# Substitutions in a nanobody designed against Cmr5

The target was Cmr5, a small subunit of type III-B CRISPR complexes. The site combined helices and loops from both ends of its sequence and was rich in charged side chains.

Target sequence: MEPYNLIKESIELYDRIYRSIISKLQDEKKVSNLESSLRARSREMPSLIQEIGLIGALSYCFSKGSEYEEIIKIIEGESNKDKIKEYAKKTDAGYSIYLYILLNAINHTKLLQVEINKPYEAIKQLSINLNKTRIIERMIFPYLLQIKRLCEASLRSGEEV

Starting nanobody: QVQLQESGGGLVQAGGSLRLSCTTSGLGNNVVYYSWFRQAPGEEREFVGAIYGLSGSTDYADSVKGRFTISRDNAKNTFYLQMNSLKTEDTAVYYCAARGFRTAGTPNPKTYWGQGTQVTVSS

Predicted starting complex, target first:
């Protein structure tokens, strides 16, 4: 079996998110709600998964976020300054971006394949594959900790002292 | 102290090429990305392209993709914007920028900017 490197995959995913959205919001004087929200989610989600499980965390992000389909279009498609500026104002954008992170992390384990644009179907797949879901939870923990560290090092927060 | 300085701007005919340089000091290797922005008179500053310190990946605005290339020379602490097939609408002040990782004792990472260099494309 070829080894796979979940840490490498997490860095590449974060880089894609950063290039597609964050780097385009470079206003040195004002921290976007999107940037702050994603940083906050990256800090809270690893422990939330430990408390309520991966299915619970996915459901939480799915319920709290909006515009998920538009967010993945931006990350995986053409950048649009006006659309990015619109989503920069949304306080719930970090939940949608984190949902995207979780779905990609699941796929990077190669234990289960989910469709990134169908989060409800992904939750359903995990719910009927509970043994794999428990393994995936443990496997992605280092992945999500790396995302947290990258977010803490590279994203701004509006809650500064 | 971090400093960024652009050079290589000037007047060029449409269809021509120009290479901008940005020399950095005080940053070391602690950089999220290096980037170029531009601002035409009366317009908002717009993203041109970036090269990421973590992955080495590049990204470009649609308006310049295929014509402009960003590269870096770590030995010279310099990164470049190679501009080919220039158009009159590329006329602008070009700024280099670099986003550093957050440092100890600060709440947020910081973006450093150069002073700008004028590029004028004549028809």
């Amino acid at each position: 079996m070829e080894p796979y490197n979940l840490i490498k995959e997490s860095i590449e995913l974060y880089d894609r998110i950063y290039r597609s959205i964050i780097s385009k919001l470079q206003d040195e004087k004002k921290v976007s709600n999107l940037e702050s929200s994603l940083r906050a989610r990256s800090r809270e989600m690893p422990s939330l998964i430990q408390e309520i499980g991966l299915i619970g965390a996915l459901s939480y992000c799915f319920s709290k976020g909006s515009e998920y389909e538009e967010i993945i279009k931006i990350i995986e498609g053409e950048s649009n300054k006006d659309k990015i500026k619109e989503y920069a104002k949304k306080t719930d954008a970090g939940y949608s971006i984190y949902l995207y992170i979780l779905l990609n992390a699941i796929n990077h384990t190669k234990l289960l394949q989910v469709e990134i644009n169908k989060p409800y179907e992904a939750i359903k797949q995990l719910s009927i594959n509970l043994n794999k879901t428990r393994i995936i939870e443990r496997m992605i923990f280092p992945y999500l900790l790396q995302i947290k560290r990258l977010c803490e090092a590279s994203l701004r927060s509006g809650e500064e002292v | 102290q971090v400093q960024l300085q652009e050079s290589g701007g000037g007047l060029v005919q449409a269809g021509g090429s120009l290479r901008l340089s940005c020399t950095t000091s005080g940053l070391g290797n602690n950089v999220v990305y290096y980037s170029w922005f531009r601002q035409a008179p009366g317009e908002e500053r717009e993203f041109v392209g970036a090269i990421y310190g973590l992955s080495g990946s590049t990204d470009y605005a649609d308006s310049v993709k295929g014509r402009f290339t960003i590269s870096r020379d770590n030995a010279k602490n310099t990164f470049y914007l190679q501009m080919n097939s220039l158009k009159t609408e590329d006329t602008a002040v070009y700024y280099c920028a670099a986003r550093g990782f957050r440092t100890a004792g600060t709440p947020n990472p910081k973006t450093y900017w150069g002073q700008g260099t004028q590029v004028t494309v004549s028809s």

All structures and outcomes described here came from computation, and none was measured experimentally. Residues are numbered sequentially along each chain, not by an antibody convention. Each mutant was compared with the parent sequence from which it was made, the best design up to that point.

## Pro109Asp

Pro109, in the nanobody's CDR3, rested against target Ser154, Leu155 and Arg156. Aspartate here was predicted to be deleterious and was dropped. No reliable binding mode emerged, perhaps because the loop had lost proline's rigidity and nonpolar surface.

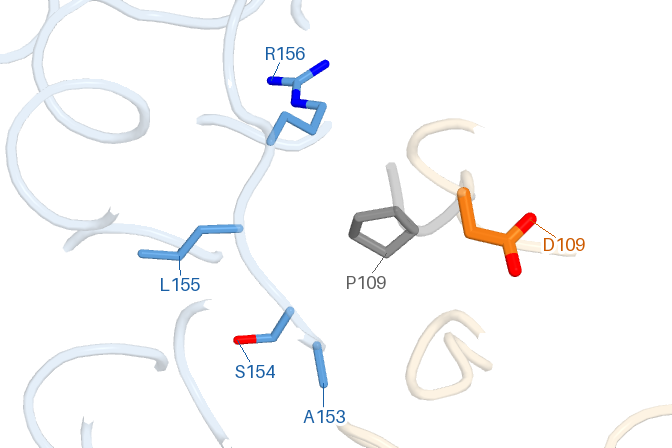
Pro109Asp, with the old side chain in gray, the new one in orange and target Ala153 to Arg156 in blue. Each close-up shows one of several predicted models, with close polar atoms joined by dashes; the discussion ignores those that don't recur across predictions.

## Phe101Leu and Pro109Ser

This mutant changed the same proline along with CDR3's Phe101, which lay against target Ala153 and Ser154. It was a much poorer predicted binder and was discarded. The complex could not be modelled with confidence. Removing both rings may have loosened CDR3's fit, although their effects could not be separated.

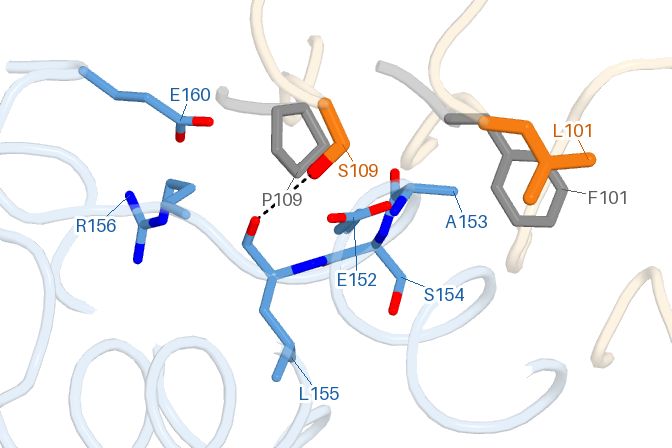
Phe101Leu and Pro109Ser beside target Glu152 to Arg156 and Glu160.

## Arg99Asp

Arg99 in CDR3 hydrogen-bonded to target Tyr18 and formed a salt bridge with Glu35, while sitting near the like-charged Arg156. Reversing its charge gave a poorer predicted binder, so arginine stayed. The mutant's placement was uncertain, but repulsion from target Glu35 was a plausible cause.

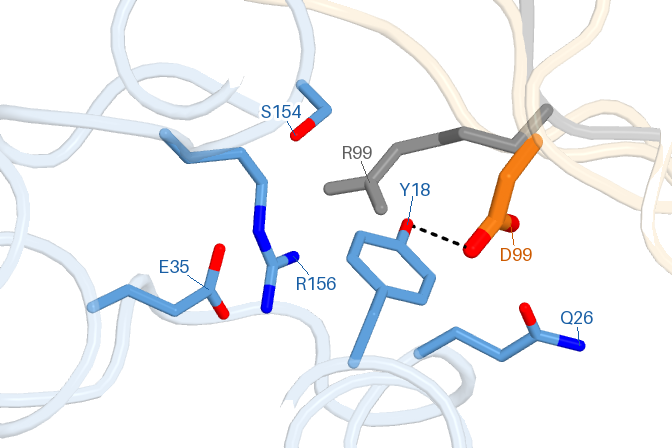
Arg99Asp among target Tyr18, Gln26, Glu35 and Arg156.

## Tyr33His and Ser55Thr

Tyr33 in CDR1 touched target Tyr18 and Gln26, hydrogen-bonding to the latter, and Ser55 in CDR2 hydrogen-bonded to target Asp15. Together the substitutions were predicted to be beneficial, and both entered the parent sequence.

His33 kept the packing but hydrogen-bonded to target Tyr18 instead. Thr55 retained the bond to Asp15 and also packed against it. Elsewhere, binder Leu54 met target Leu150, and binder Phe37 left target Gln26. Either histidine's compact polar ring or threonine's extra methyl group could have improved the fit.

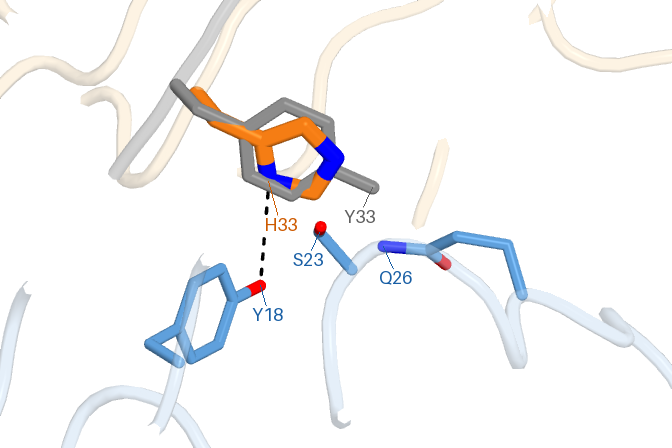
Tyr33His with target Tyr18, Ser23 and Gln26.

## Arg102Tyr

Arg102 in CDR3 hydrogen-bonded to the target backbone at Glu152 and Ala153 and leaned on Ala153, close to the positive charge of target Arg39. Tyrosine was predicted to be strongly deleterious and was not kept. There was no dependable model of the complex, but a stiff ring may have been unable to follow arginine's path along the target backbone.

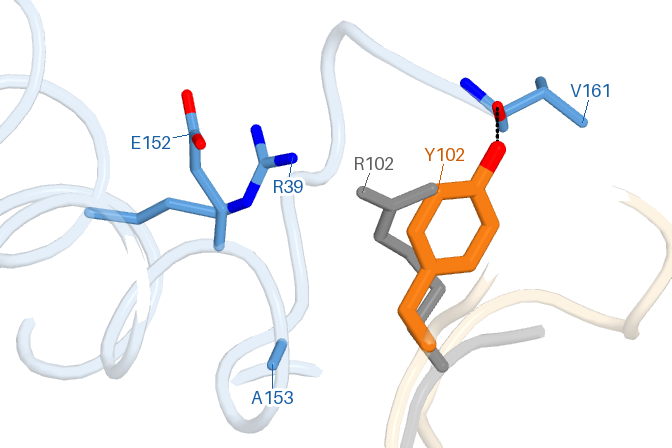
Arg102Tyr near target Arg39, Glu152 and Ala153.

## Val32Asn and Asp59Tyr

Val32 in CDR1 nestled against target Tyr18 and Ser154, while Asp59 in CDR2 formed a salt bridge with target Lys24. Replacing both produced a much poorer predicted binder, leaving the parent sequence unchanged. Its contacts could not be assigned reliably. A polar amide at a packing position, a bulky ring at position 59, or both may have been responsible.

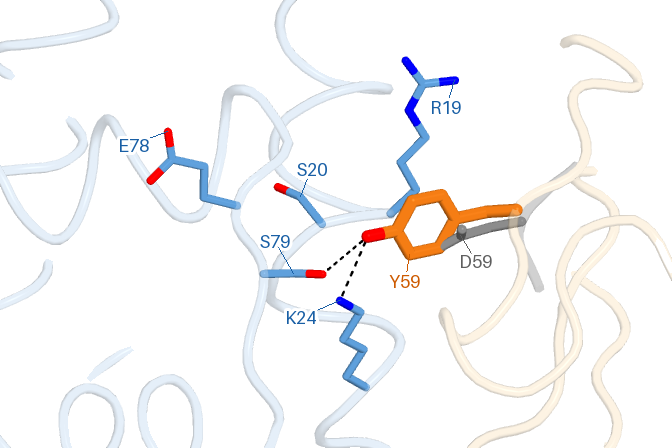
Asp59Tyr with target Arg19, Ser20, Lys24, Glu78 and Ser79.

## Arg99Lys

In this parent sequence, Arg99 paired with target Glu35, hydrogen-bonded to Gln26 and the Ser154 backbone, and remained near Arg156. Lysine was predicted to be neutral and was not adopted. It preserved the Glu35 and Ser154 interactions and hydrogen-bonded to Tyr18 in place of Gln26, suggesting that either long, positive side chain could serve.

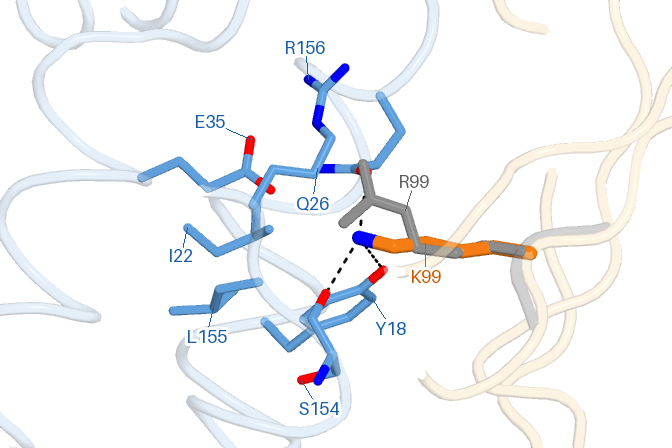
Arg99Lys surrounded by target Tyr18, Gln26, Glu35 and Ser154.

## Pro107Val

Pro107 in CDR3 hydrogen-bonded through its backbone to target Arg39. Predicted binding was about the same with valine, so proline remained. Val107 kept that bond, which probably explained the tolerance, and also touched target Glu160.

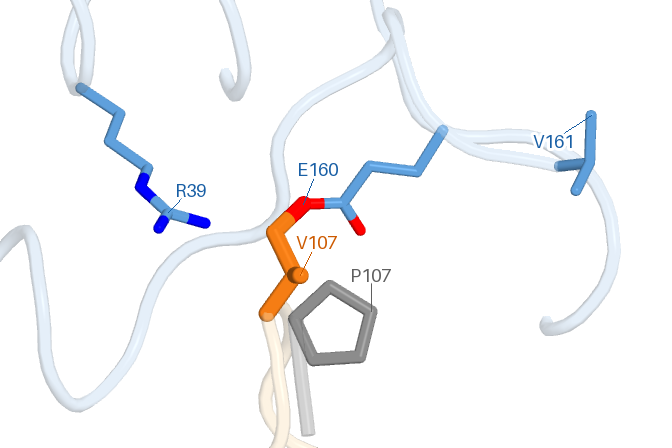
Pro107Val beside target Arg39, Glu160 and Val161.

## Thr111Ile

Thr111 in CDR3 only grazed target Gln26. The isoleucine mutant was a better predicted binder and became the parent sequence. Ile111 packed against target Gln26 and Arg156. Gln26 also regained contact with binder Phe37 and hydrogen-bonded to binder Ser35 instead of Arg99. The larger nonpolar side chain probably covered the aliphatic stems of these polar target residues more fully.

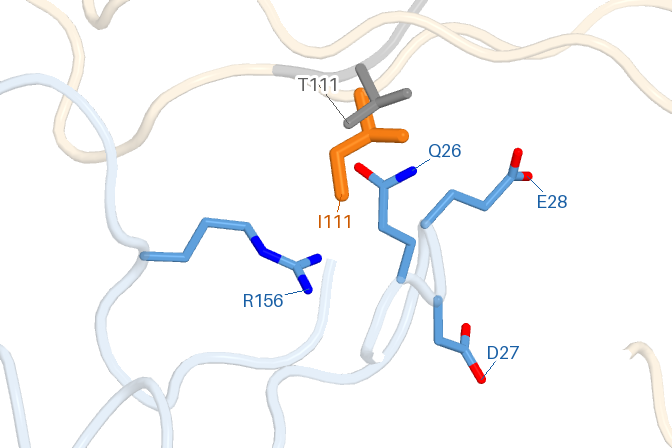
Thr111Ile with target Gln26, Asp27, Glu28 and Arg156.

## Tyr52Met

Tyr52 in CDR2 lay across target Tyr18, Arg19 and Ser23 and hydrogen-bonded to Ser23. Methionine was predicted to be strongly beneficial and was carried forward.

Met52 still packed against Tyr18 and Arg19 but gave up Ser23. Nearby, binder Ser57 gained a hydrogen bond to target Asp15, and binder His33 and Asp59 settled against target Gln26 and Arg19, respectively, while the bond from binder Ser35 disappeared. Methionine's own contacts did not explain the gain, but its slimmer, flexible side chain may have let its neighbors seat better.

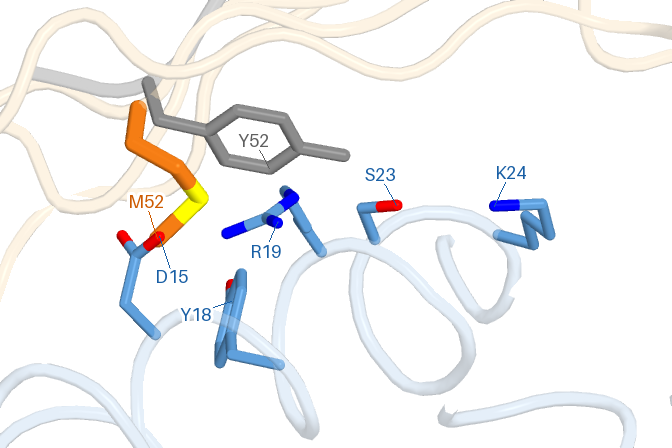
Tyr52Met near target Asp15, Tyr18, Arg19 and Ser23.

## Arg99Tyr

Besides its salt bridge to target Glu35, Arg99 now touched Arg156 and hydrogen-bonded to Tyr18, Gln26 and the backbones of Leu25 and Ser154. With tyrosine, the nanobody was a much poorer predicted binder, and the substitution was rejected. Tyr99 packed against Tyr18 and Gln26 and kept the bonds to Gln26 and Ser154, but these contacts apparently could not replace the salt bridge and the wider hydrogen-bond network.

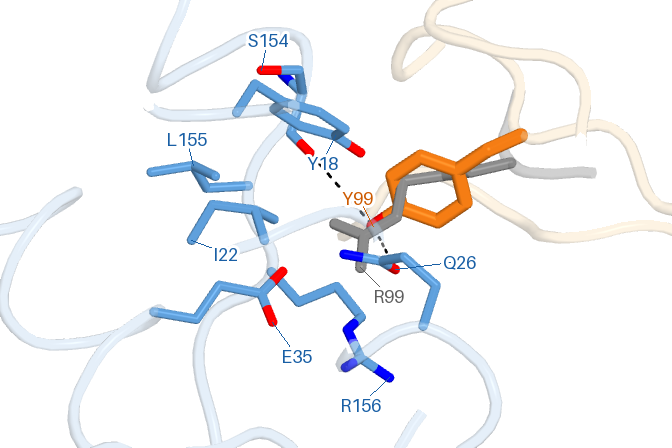
Arg99Tyr among target Tyr18, Gln26, Glu35 and Ser154.

## Asn108Gln and Ile111Thr

Asn108 in CDR3 hydrogen-bonded to target Arg39 and the Ser157 backbone and touched Arg156, while Ile111 contacted target Gln26, Glu28 and Arg156. The pair was predicted to be deleterious, and neither substitution was retained. Gln108 held on to Arg156 and Ser157 but lost Arg39, and Thr111 made no consistent contact. The result agreed with the earlier preference for isoleucine, although the longer amide at 108 may also have contributed.

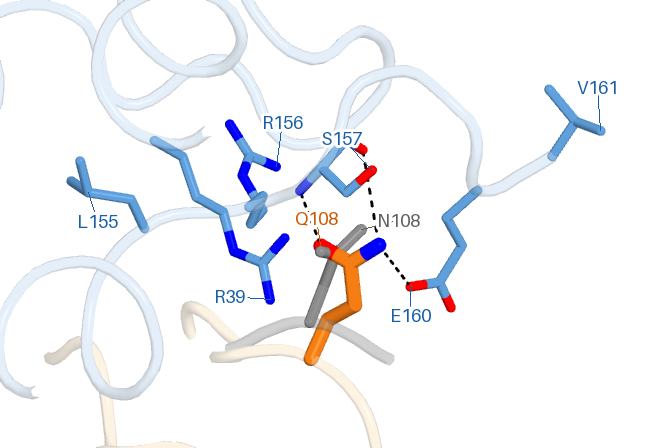
Asn108Gln beside target Arg39, Arg156 and Ser157.

## Asp59Glu

Asp59 now rested on target Arg19 and formed salt bridges with Lys24 and Lys81. Lengthening it to glutamate was predicted to be neutral, so aspartate stayed. Glu59 paired with and packed against Arg19 and Lys24, so exchanging one basic partner for another seemed to cost little.

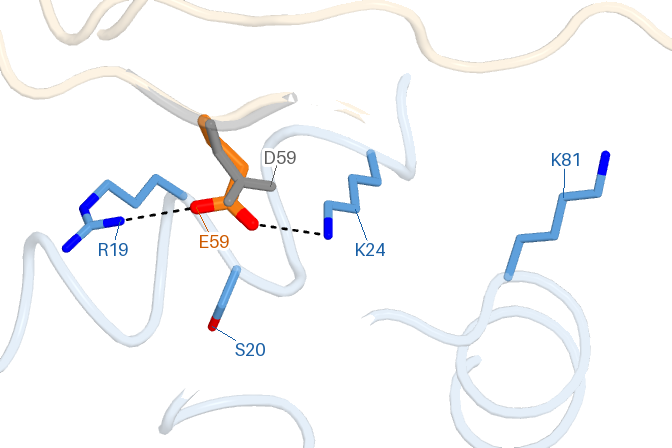
Asp59Glu with target Arg19, Lys24 and Lys81.

## Asp59Gly and Arg99Asn

Asp59 faced that same basic patch, and Arg99 reached target Glu35 and the polar groups around it. The combination was predicted to be strongly deleterious and was set aside. Gly59 had no lasting contact, and Asn99 kept only the hydrogen bonds to target Tyr18 and Gln26. Losing the Glu35 salt bridge fitted the other results at position 99, but a cost from glycine could not be excluded.

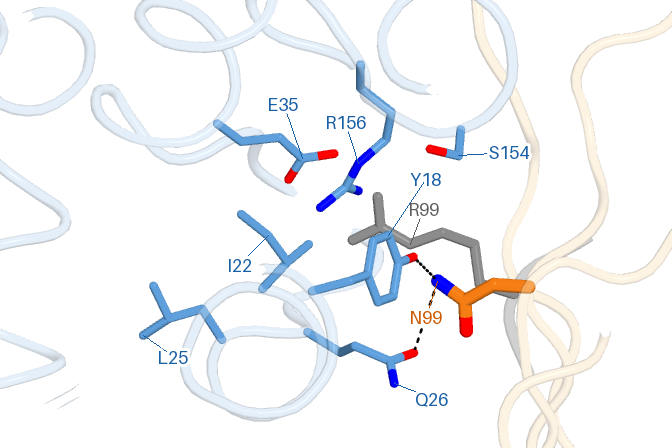
Arg99Asn near target Tyr18, Leu25, Gln26 and Glu35.

## Asp59Lys

This substitution reversed the charge of Asp59, the partner of target Lys24 and Lys81. The mutant was a comparable predicted binder, and the parent sequence stood. Lys59 lost the salt bridges and lay against target Arg19 and Ser20, near the like charge of Lys24. Those bridges may therefore have contributed little, as is common at protein surfaces.

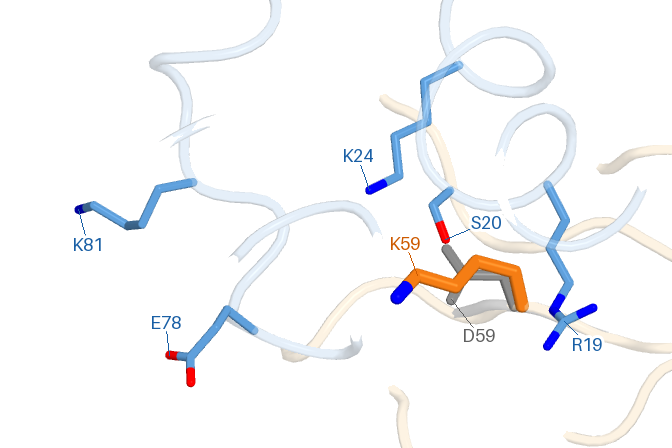
Asp59Lys beside target Arg19, Ser20, Lys24 and Lys81.

## Tyr33His, Tyr52Met, Ser55Thr and Thr111Ile combined

The best design carried these four substitutions. It was a much better predicted binder than the starting nanobody, and its interface was modelled with confidence.

Final sequence: QVQLQESGGGLVQAGGSLRLSCTTSGLGNNVVHYSWFRQAPGEEREFVGAIMGLTGSTDYADSVKGRFTISRDNAKNTFYLQMNSLKTEDTAVYYCAARGFRTAGTPNPKIYWGQGTQVTVSS

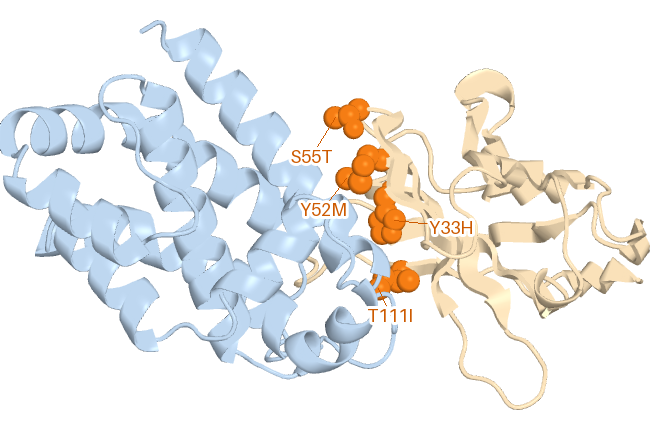
The final complex, with Cmr5 in pale blue, the nanobody in pale orange and its His33, Met52, Thr55 and Ile111 side chains as orange spheres.

## What the predictions favored

The predictions favored a long, positive side chain at binder position 99, able to reach target Glu35. They also favored nonpolar packing, with flexible methionine at 52 against target Tyr18 and Arg19, and isoleucine at 111 against target Gln26 and Arg156. Binder His33 and Thr55, hydrogen-bonding to target Tyr18 and Asp15, were supported only as a pair.

Along the target's Glu152 to Ser157 stretch, the results favored keeping binder Arg102 and Pro109. The case for binder Val32, Phe101 and Asn108 was less certain, since each changed only alongside another residue. Position 107 accepted valine, and position 59 accepted either charge.

The substitutions to avoid were those that removed the positive charge at 99 or placed tyrosine at 102 or aspartate at 109. Although binder Arg99 and Arg102 both sat near target arginines, no replacement tried at either position improved predicted binding.